# Reading the interface between a minibinder and a Sphingobacterium DUF7674 protein

The target was a DUF7674 domain-containing protein from Sphingobacterium, possibly a single domain of it: MKKLNQYRAGLFMVLHYREIRSEIRPLMRKHNFAGVLQAIVNHLRTLREEGNIDKICRHIRFLGRIYARGNHYVKYILENLFIRSLRGLERTSTNTEWGTIQQHLPLMFLSIYAEQKKGHVII

The starting design was a 65-residue minibinder: EMTIEEAVEKILMKDGDDEKEENKKLKKFLKKNYPEYAKEYFKDVDDEDAVDAIFDLILALLEIL

Folding the sequences together gives this model.
């Protein structure tokens, strides 16, 4: 099966994240996939501040689909920018809101997130 | 004769088009070049779900082709 490279993943992000496509397109032209992911993470933070849990859930389901099909670089960027950002979403959400968000995260994302939280503990 | 990736890039990376115009162009391309797949994926799809159907079809074609 042919994996998605960062450019193909970025095209799907332009398709999906219509509110920020004017920000994403220049970053893609510069071949800056990490910048694209940072823009998406910033957008999710704005949606969290607005209380738009439904849109957050739709957007994170999309990232799960990209991760499943992405090459190692796409996966690496998602793990280090998106999954690592989940701490902020969890901290600023009620238990009910966070529970709803978790239902839309694939189990692999939750497993990676749990391991990342352990990695911040000094041994 | 453009590949699916080249056509999708041309449509999505063009400045100035709004979302509805992009979706119309993507549907037109997919219906013209992959009519049997487009018939199946766009069956009974509302405008609200159009982006997901377009994504699903493009992804399926990239995996097959």
């Amino acid at each position: 099966m042919k994996k998605l490279n960062q450019y193909r993943a970025g095209l799907f992000m332009v398709l999906h994240y219509r509110e920020i496509r004017s920000e994403i397109r220049p970053l893609m032209r510069k071949h800056n996939f990490a910048g694209v992911l940072q823009a998406i993470v910033n957008h999710l933070r704005t949606l969290r501040e607005e209380g738009n849990i439904d849109k957050i859930c739709r957007h994170i389901r999309f990232l799960g689909r990209i991760y499943a099909r992405g090459n190692h670089y796409v996966k690496y960027i998602l793990e280090n920018l998106f999954i690592r950002s989940l701490r902020g979403l969890e901290r600023t959400s009620t238990n009910t809101e966070w529970g709803t968000i978790q239902q839309h995260l694939p189990l692999m994302f939750l497993s990676i997130y749990a391991e990342q939280k352990k990695g911040h503990v000094i041994i | 004769e453009m590949t699916i990736e080249e056509a999708v890039e041309k449509i999505l990376m063009k400045d100035g088009d709004d979302e509805k115009e992009e979706n119309k162009k993507l549907k037109k391309f997919l219906k013209k070049n992959y009519p049997e797949y487009a018939k199946e994926y766009f069956k009974d799809v509302d405008d609200e779900d159009a982006v997901d159907a377009i994504f699903d079809l493009i992804l399926a074609l990239l995996e097959i082709l």

Binder helices 1 and 4 lay against a nonpolar patch around the target's L11, F12 and L15. From helix 1, L12 and M13 met target L11, while F55, I58, L59 and L62 of helix 4 gathered around target F12. At the rim, the binder's acidic side chains paired with target arginines. Every structure and outcome here was computed by a prediction model, not measured at the bench.

## 1. D56K

Against the target, the D56K form was predicted to perform far worse than the starting design. D56, on binder helix 4, had formed a salt bridge with target R65. Lysine probably turned that attraction into repulsion, and no reliable binding arrangement emerged.

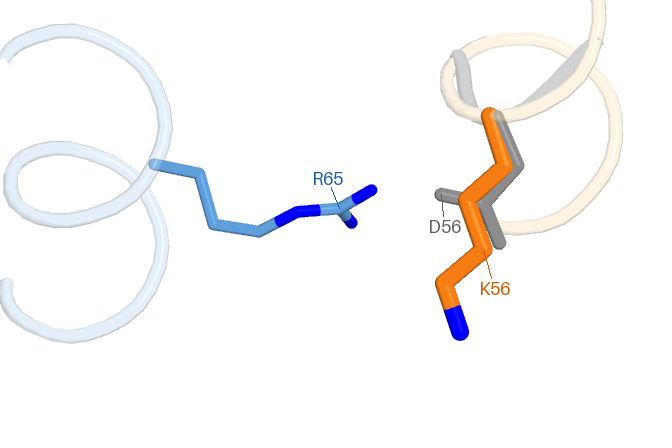
D56K overlaid on the earlier pose near target R65, with the old side chain gray, the new one orange and target residues blue. Throughout, dashed lines are the polar contacts of just the one model drawn; the discussion ignores those that don't recur across predictions.

## 2. L12N

The L12N variant was expected to leave the binder less able to bind. The helix 1 leucine had rested against target L11 and L15. Asparagine hydrogen-bonded to their backbones, but the binder shifted and its E9 lost target Y7. Those polar bonds apparently could not replace the leucine's nonpolar fit.

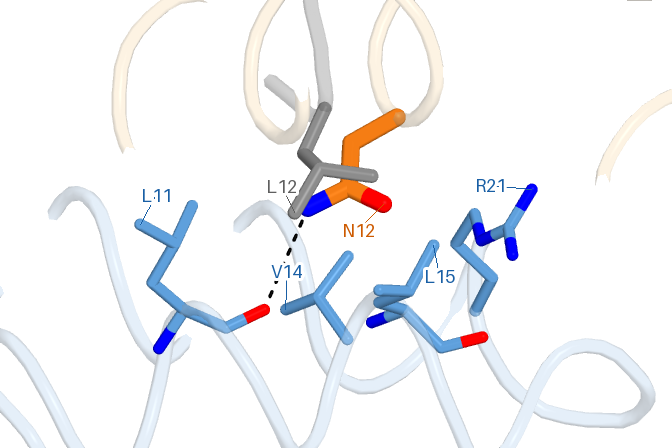
L12N with target L11, V14, L15 and R21.

## 3. D52R

Relative to the best design so far, D52R weakened the predicted association. This helix 4 position gave up its salt bridge with target R58 and brought a positive charge close to target R65, a likely source of repulsion.

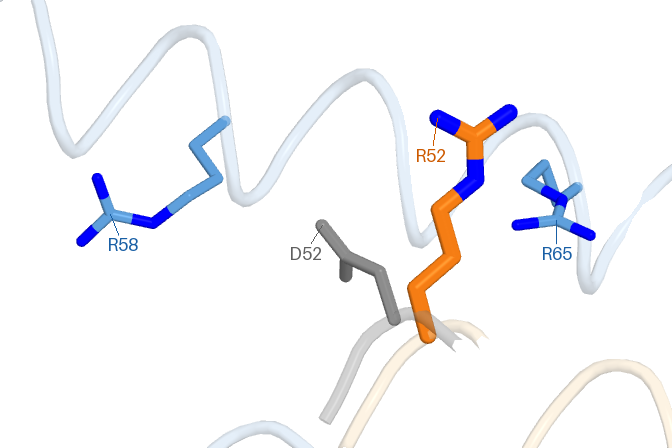
D52R with target R58 and R65.

## 4. E19K

The E19K form was modelled as performing worse than the best design so far. On helix 2, lysine still lay along target R18, but the salt bridge was gone. Positive charge seemed a poor match for that arginine.

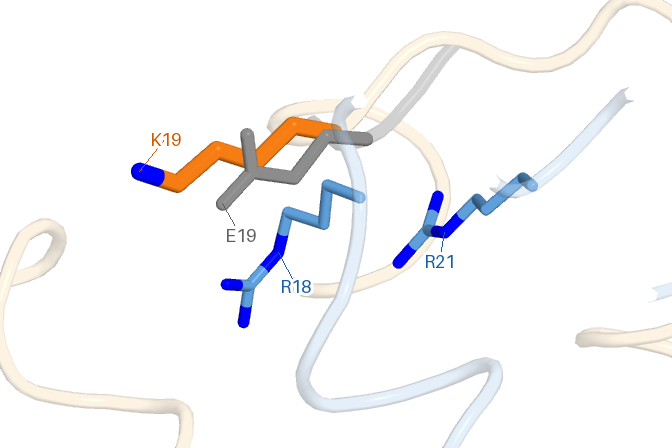
E19K with target R18 and R21.

## 5. V51I+D52Y+E63K

V51I+D52Y+E63K was expected to leave the binder far less able to bind. On helix 4, V51 had touched target L15, while D52 and E63 had paired with target R58 and R69. No dependable pose remained. Losing both acids was a plausible cause, though the substitutions could not be separated.

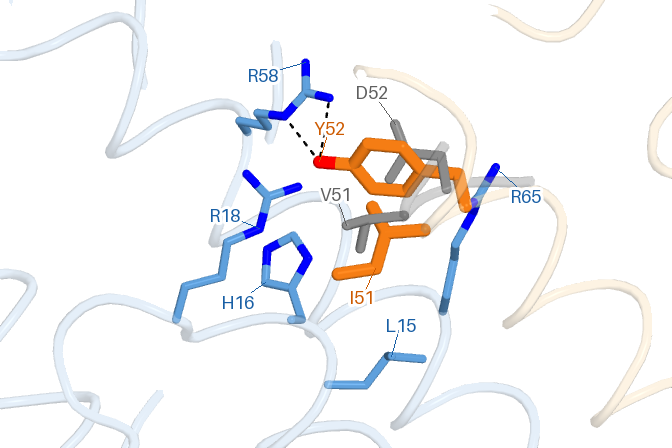
V51I+D52Y with target L15, H16, R18, R58 and R65.

## 6. D17I

D17I weakened the computed association relative to the best design so far. Neither aspartate nor isoleucine at this loop position made lasting contact with the target, so the contacts offered no explanation.

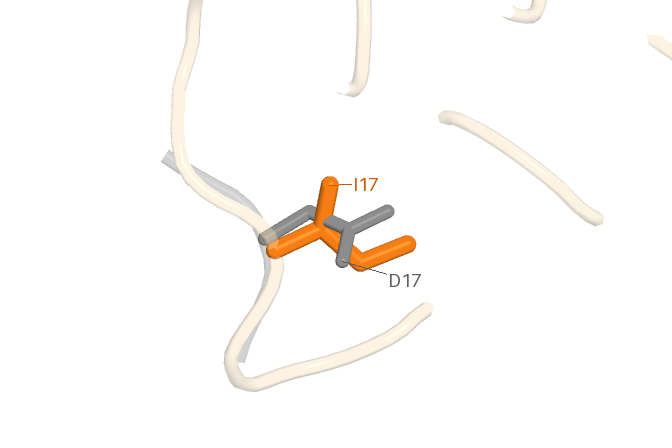
D17I, with no target residue near enough to draw.

## 7. L26K

The L26K form was predicted to perform far worse than the best design so far. L26, on helix 2, had only grazed target L15, too little to explain why the variant could not be placed with confidence. Perhaps the leucine supported the binder's own core.

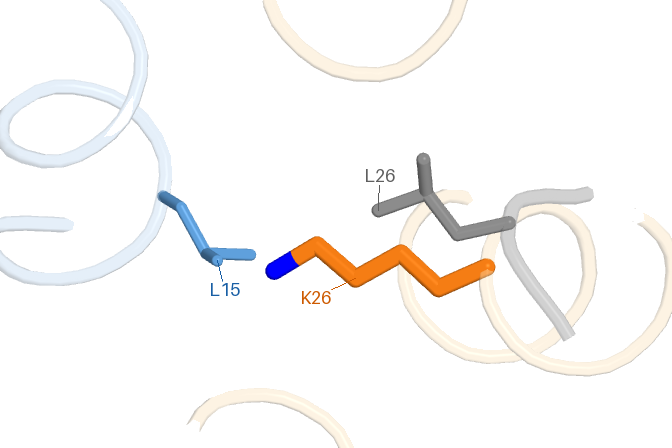
L26K overlaid on the earlier pose near target L15.

## 8. E9M

The E9M variant was expected to be much less able to bind. From helix 1, E9 had hydrogen-bonded to target Y7 and leaned against Y7 and L11. Methionine offered bulk but no comparable hydrogen bond, which may be why no convincing pose survived.

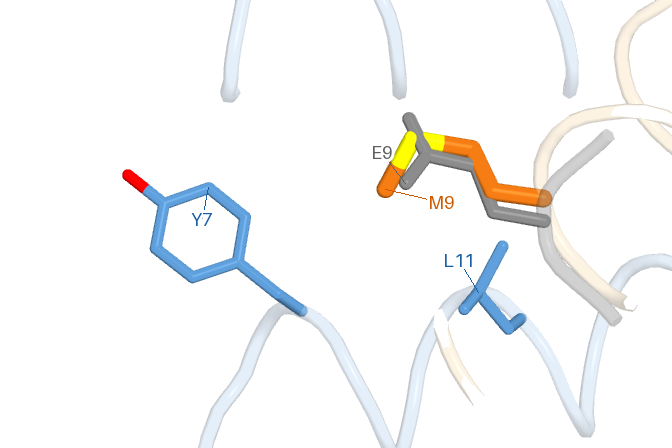
E9M with target Y7 and L11.

## 9. D18Y

D18Y greatly weakened the predicted association, leaving the binder's placement uncertain. This loop aspartate had no persistent target partner, so no lost contact accounted for it. Aspartates often stabilize turns and helix starts, and that role may have mattered.

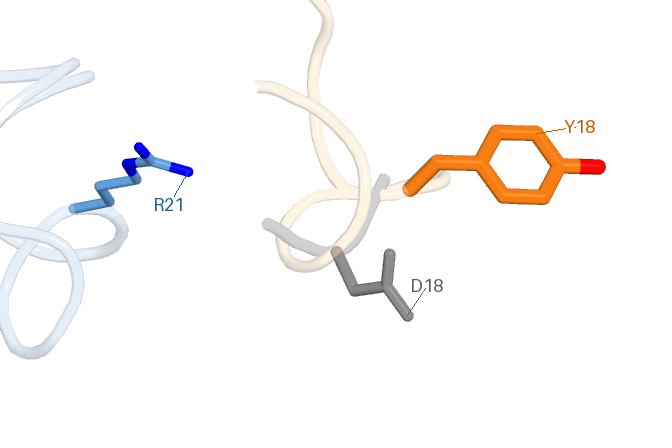
D18Y with target R21.

## 10. L12F+D52N+D56N

In the model, L12F+D52N+D56N performed far worse than the best design so far. It enlarged the side chain facing target L11 and L15 and neutralized the partners of target R58 and R65. No trustworthy pose resulted, and crowding could not be distinguished from lost charge as the cause.

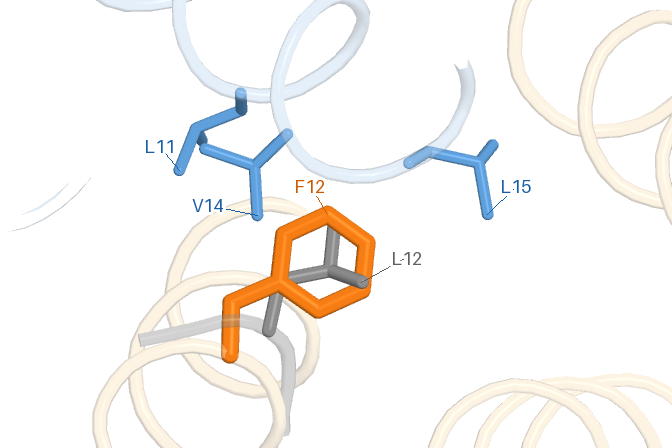
L12F overlaid on the earlier pose near target L11, V14 and L15.

## 11. L62F

The L62F variant was expected to leave the binder better able to bind. On helix 4, leucine had contacted only target F12. Phenylalanine kept that contact, reached target R8 and added a backbone-mediated hydrogen bond with it, while binder F55 picked up target L15. The ring probably filled this edge of the patch more fully. L62F was carried forward.

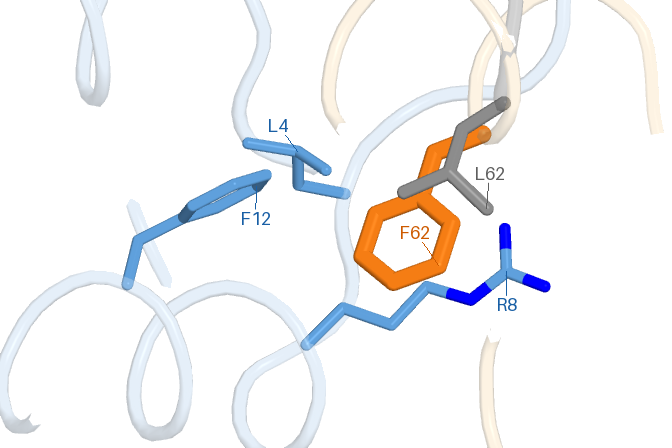
L62F with target L4, R8 and F12.

## 12. E19D+F55Y+F62I

Relative to the best design so far, E19D+F55Y+F62I sharply weakened the predicted association, and no credible pose was found. It shortened the partner of target R18, removed the newly added ring, and put a hydroxyl on F55, which had nestled among target F12, L15, F62, R65 and I66. Any of these could have contributed.

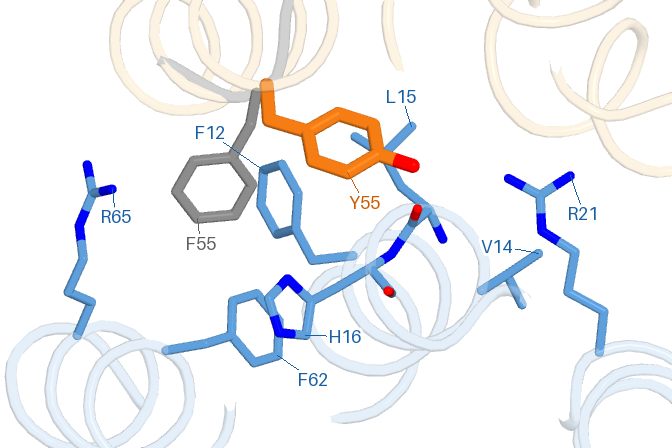
F55Y overlaid on the earlier pose near target F12, L15, F62 and R65.

## 13. D15Y+E19D+L26E

The D15Y+E19D+L26E form was predicted to perform far worse than the best design so far. Loop residue D15 had bridged target R25 and R29, which tyrosine could not do by charge. The partner of target R18 was also shortened, and the leucine near target L15 became charged. The pose was unresolved, and no single substitution could be blamed.

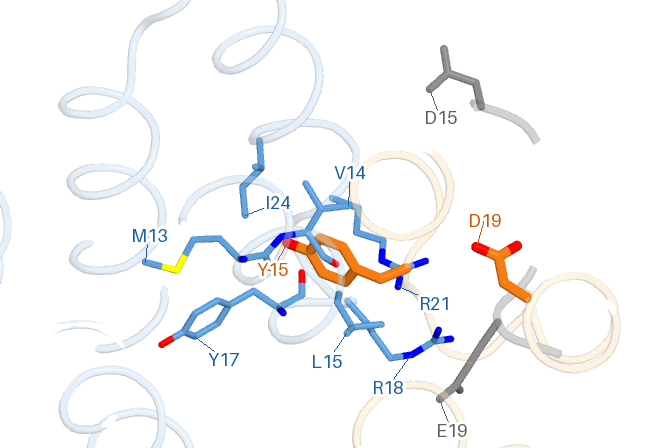
D15Y+E19D overlaid on the earlier pose near target L15, R18 and R21.

## 14. L26V

L26V was expected to leave the binder less able to bind. Valine lost the faint touch on target L15. Binder E19 and N23 gained hydrogen bonds to target R21, but the salt bridges from D15 to target R25 and from E19 to target R18 broke. As with lysine, the effect looked indirect, suggesting that leucine helped position helix 2.

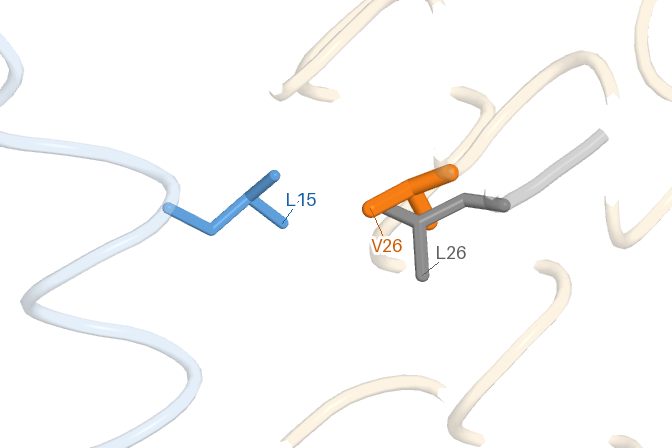
L26V with target L15.

## 15. F55R+F62L+E63R

Relative to the best design so far, F55R+F62L+E63R weakened the modelled association, and the binder shifted. The arginine at 55 left the phenylalanine's niche for target L15 and H16, close to the like charges of target R18 and R58. Leucine at 62 kept target F12 but lost R8, and arginine at 63 merely brushed its former salt-bridge partner, target R69. All three plausibly cost something.

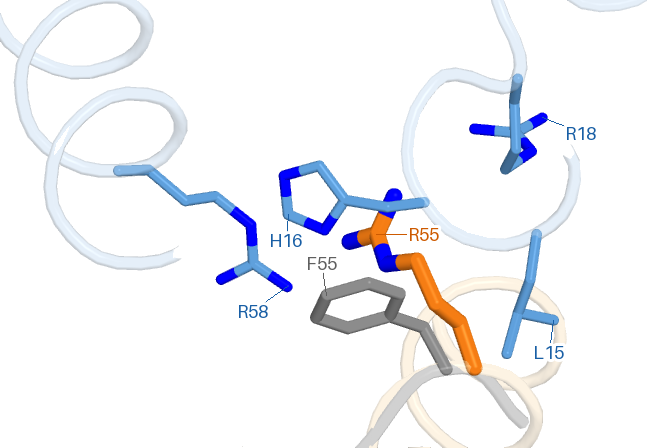
F55R with target L15, H16, R18 and R58, the old binder overlaid on the new pose.

## 16. E5A

The E5A form was predicted to perform worse than the best design so far. On helix 1, glutamate had both lain along target R8 and paired with its charge. Alanine scarcely reached target R8 or L11, and binder L59 lost target L4. The side chain was probably too small.

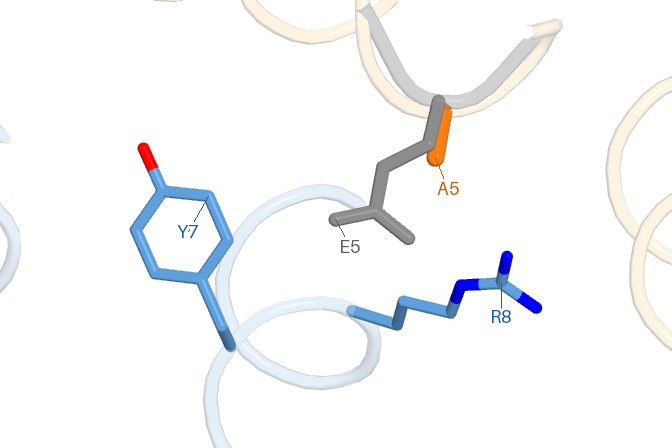
E5A with target Y7 and R8.

## 17. E19H

The E19H variant was expected to leave the binder better able to bind. Histidine stayed against target R18, exchanging the salt bridge for a hydrogen bond, and binder G16 gained a backbone hydrogen bond to target R25 as D15 let go of it. Unlike lysine, a mostly neutral histidine can accept a hydrogen bond from arginine, which may explain the difference. E19H was kept.

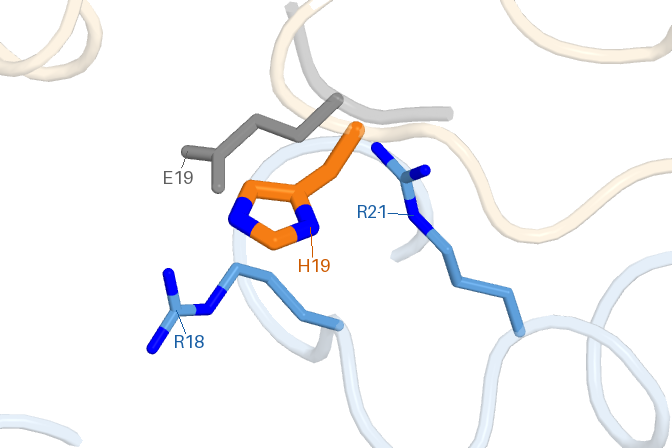
E19H with target R18 and R21.

## 18. E5F+V51Q+D56M

Relative to the best design so far, E5F+V51Q+D56M strengthened the predicted association. F5 covered target R8 and F12, Q51 retained target L15, and M56 lay along target R65. Binder F62 traded target R8 and F12 for the target's N-terminal loop, and binder E48 and D49 engaged target R18. No substitution could be credited alone, but the salt bridges at 5 and 56 were apparently dispensable in this combination. All three were retained.

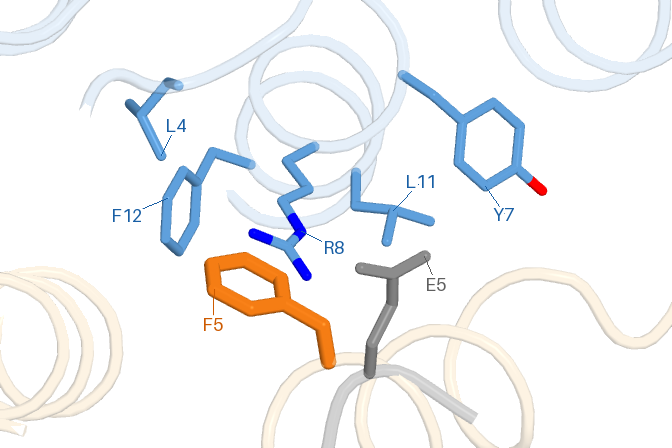
E5F with target L4, Y7, R8, L11 and F12.

## What this target wants from a binder

The best design overall carried E5F+E19H+V51Q+D56M+L62F. It had a confidently modelled interface and was predicted to bind far better than the starting design.

Final sequence: EMTIFEAVEKILMKDGDDHKEENKKLKKFLKKNYPEYAKEYFKDVDDEDAQDAIFMLILALFEIL

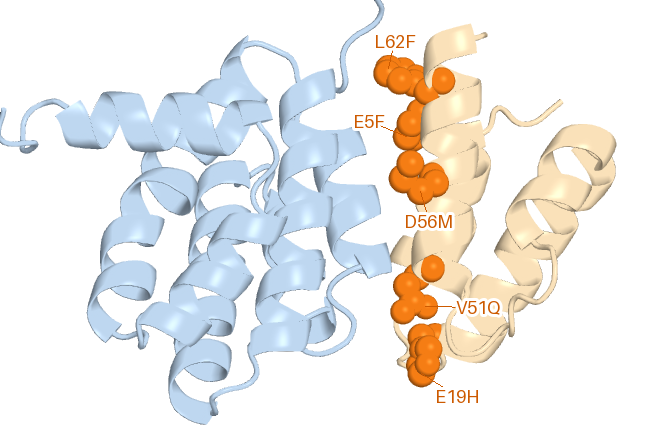
The final complex, with the target pale blue, the binder pale orange and the substituted side chains as orange spheres.

The predictions favored a well-filled nonpolar center. Binder L12 and M13 covered the stretch around target L11 and L15, while F5, F55, I58 and L59 surrounded target F12. Position 62 did best with an aromatic ring, and position 5 seemed to need enough bulk to reach target R8.

At the rim, they favored glutamate at 9 for target Y7, histidine at 19 for target R18, and aspartate over arginine at 52. Binder D15, E22, D49 and E63 kept salt bridges to target arginines, although their individual worth was not isolated. Long neutral side chains were accommodated at 51 and 56.

The predictions argued against positive charge facing the target's arginines, asparagine at 12 and alanine at 5. They also favored leaving binder D17, D18 and L26 alone, despite how little those residues touched the target.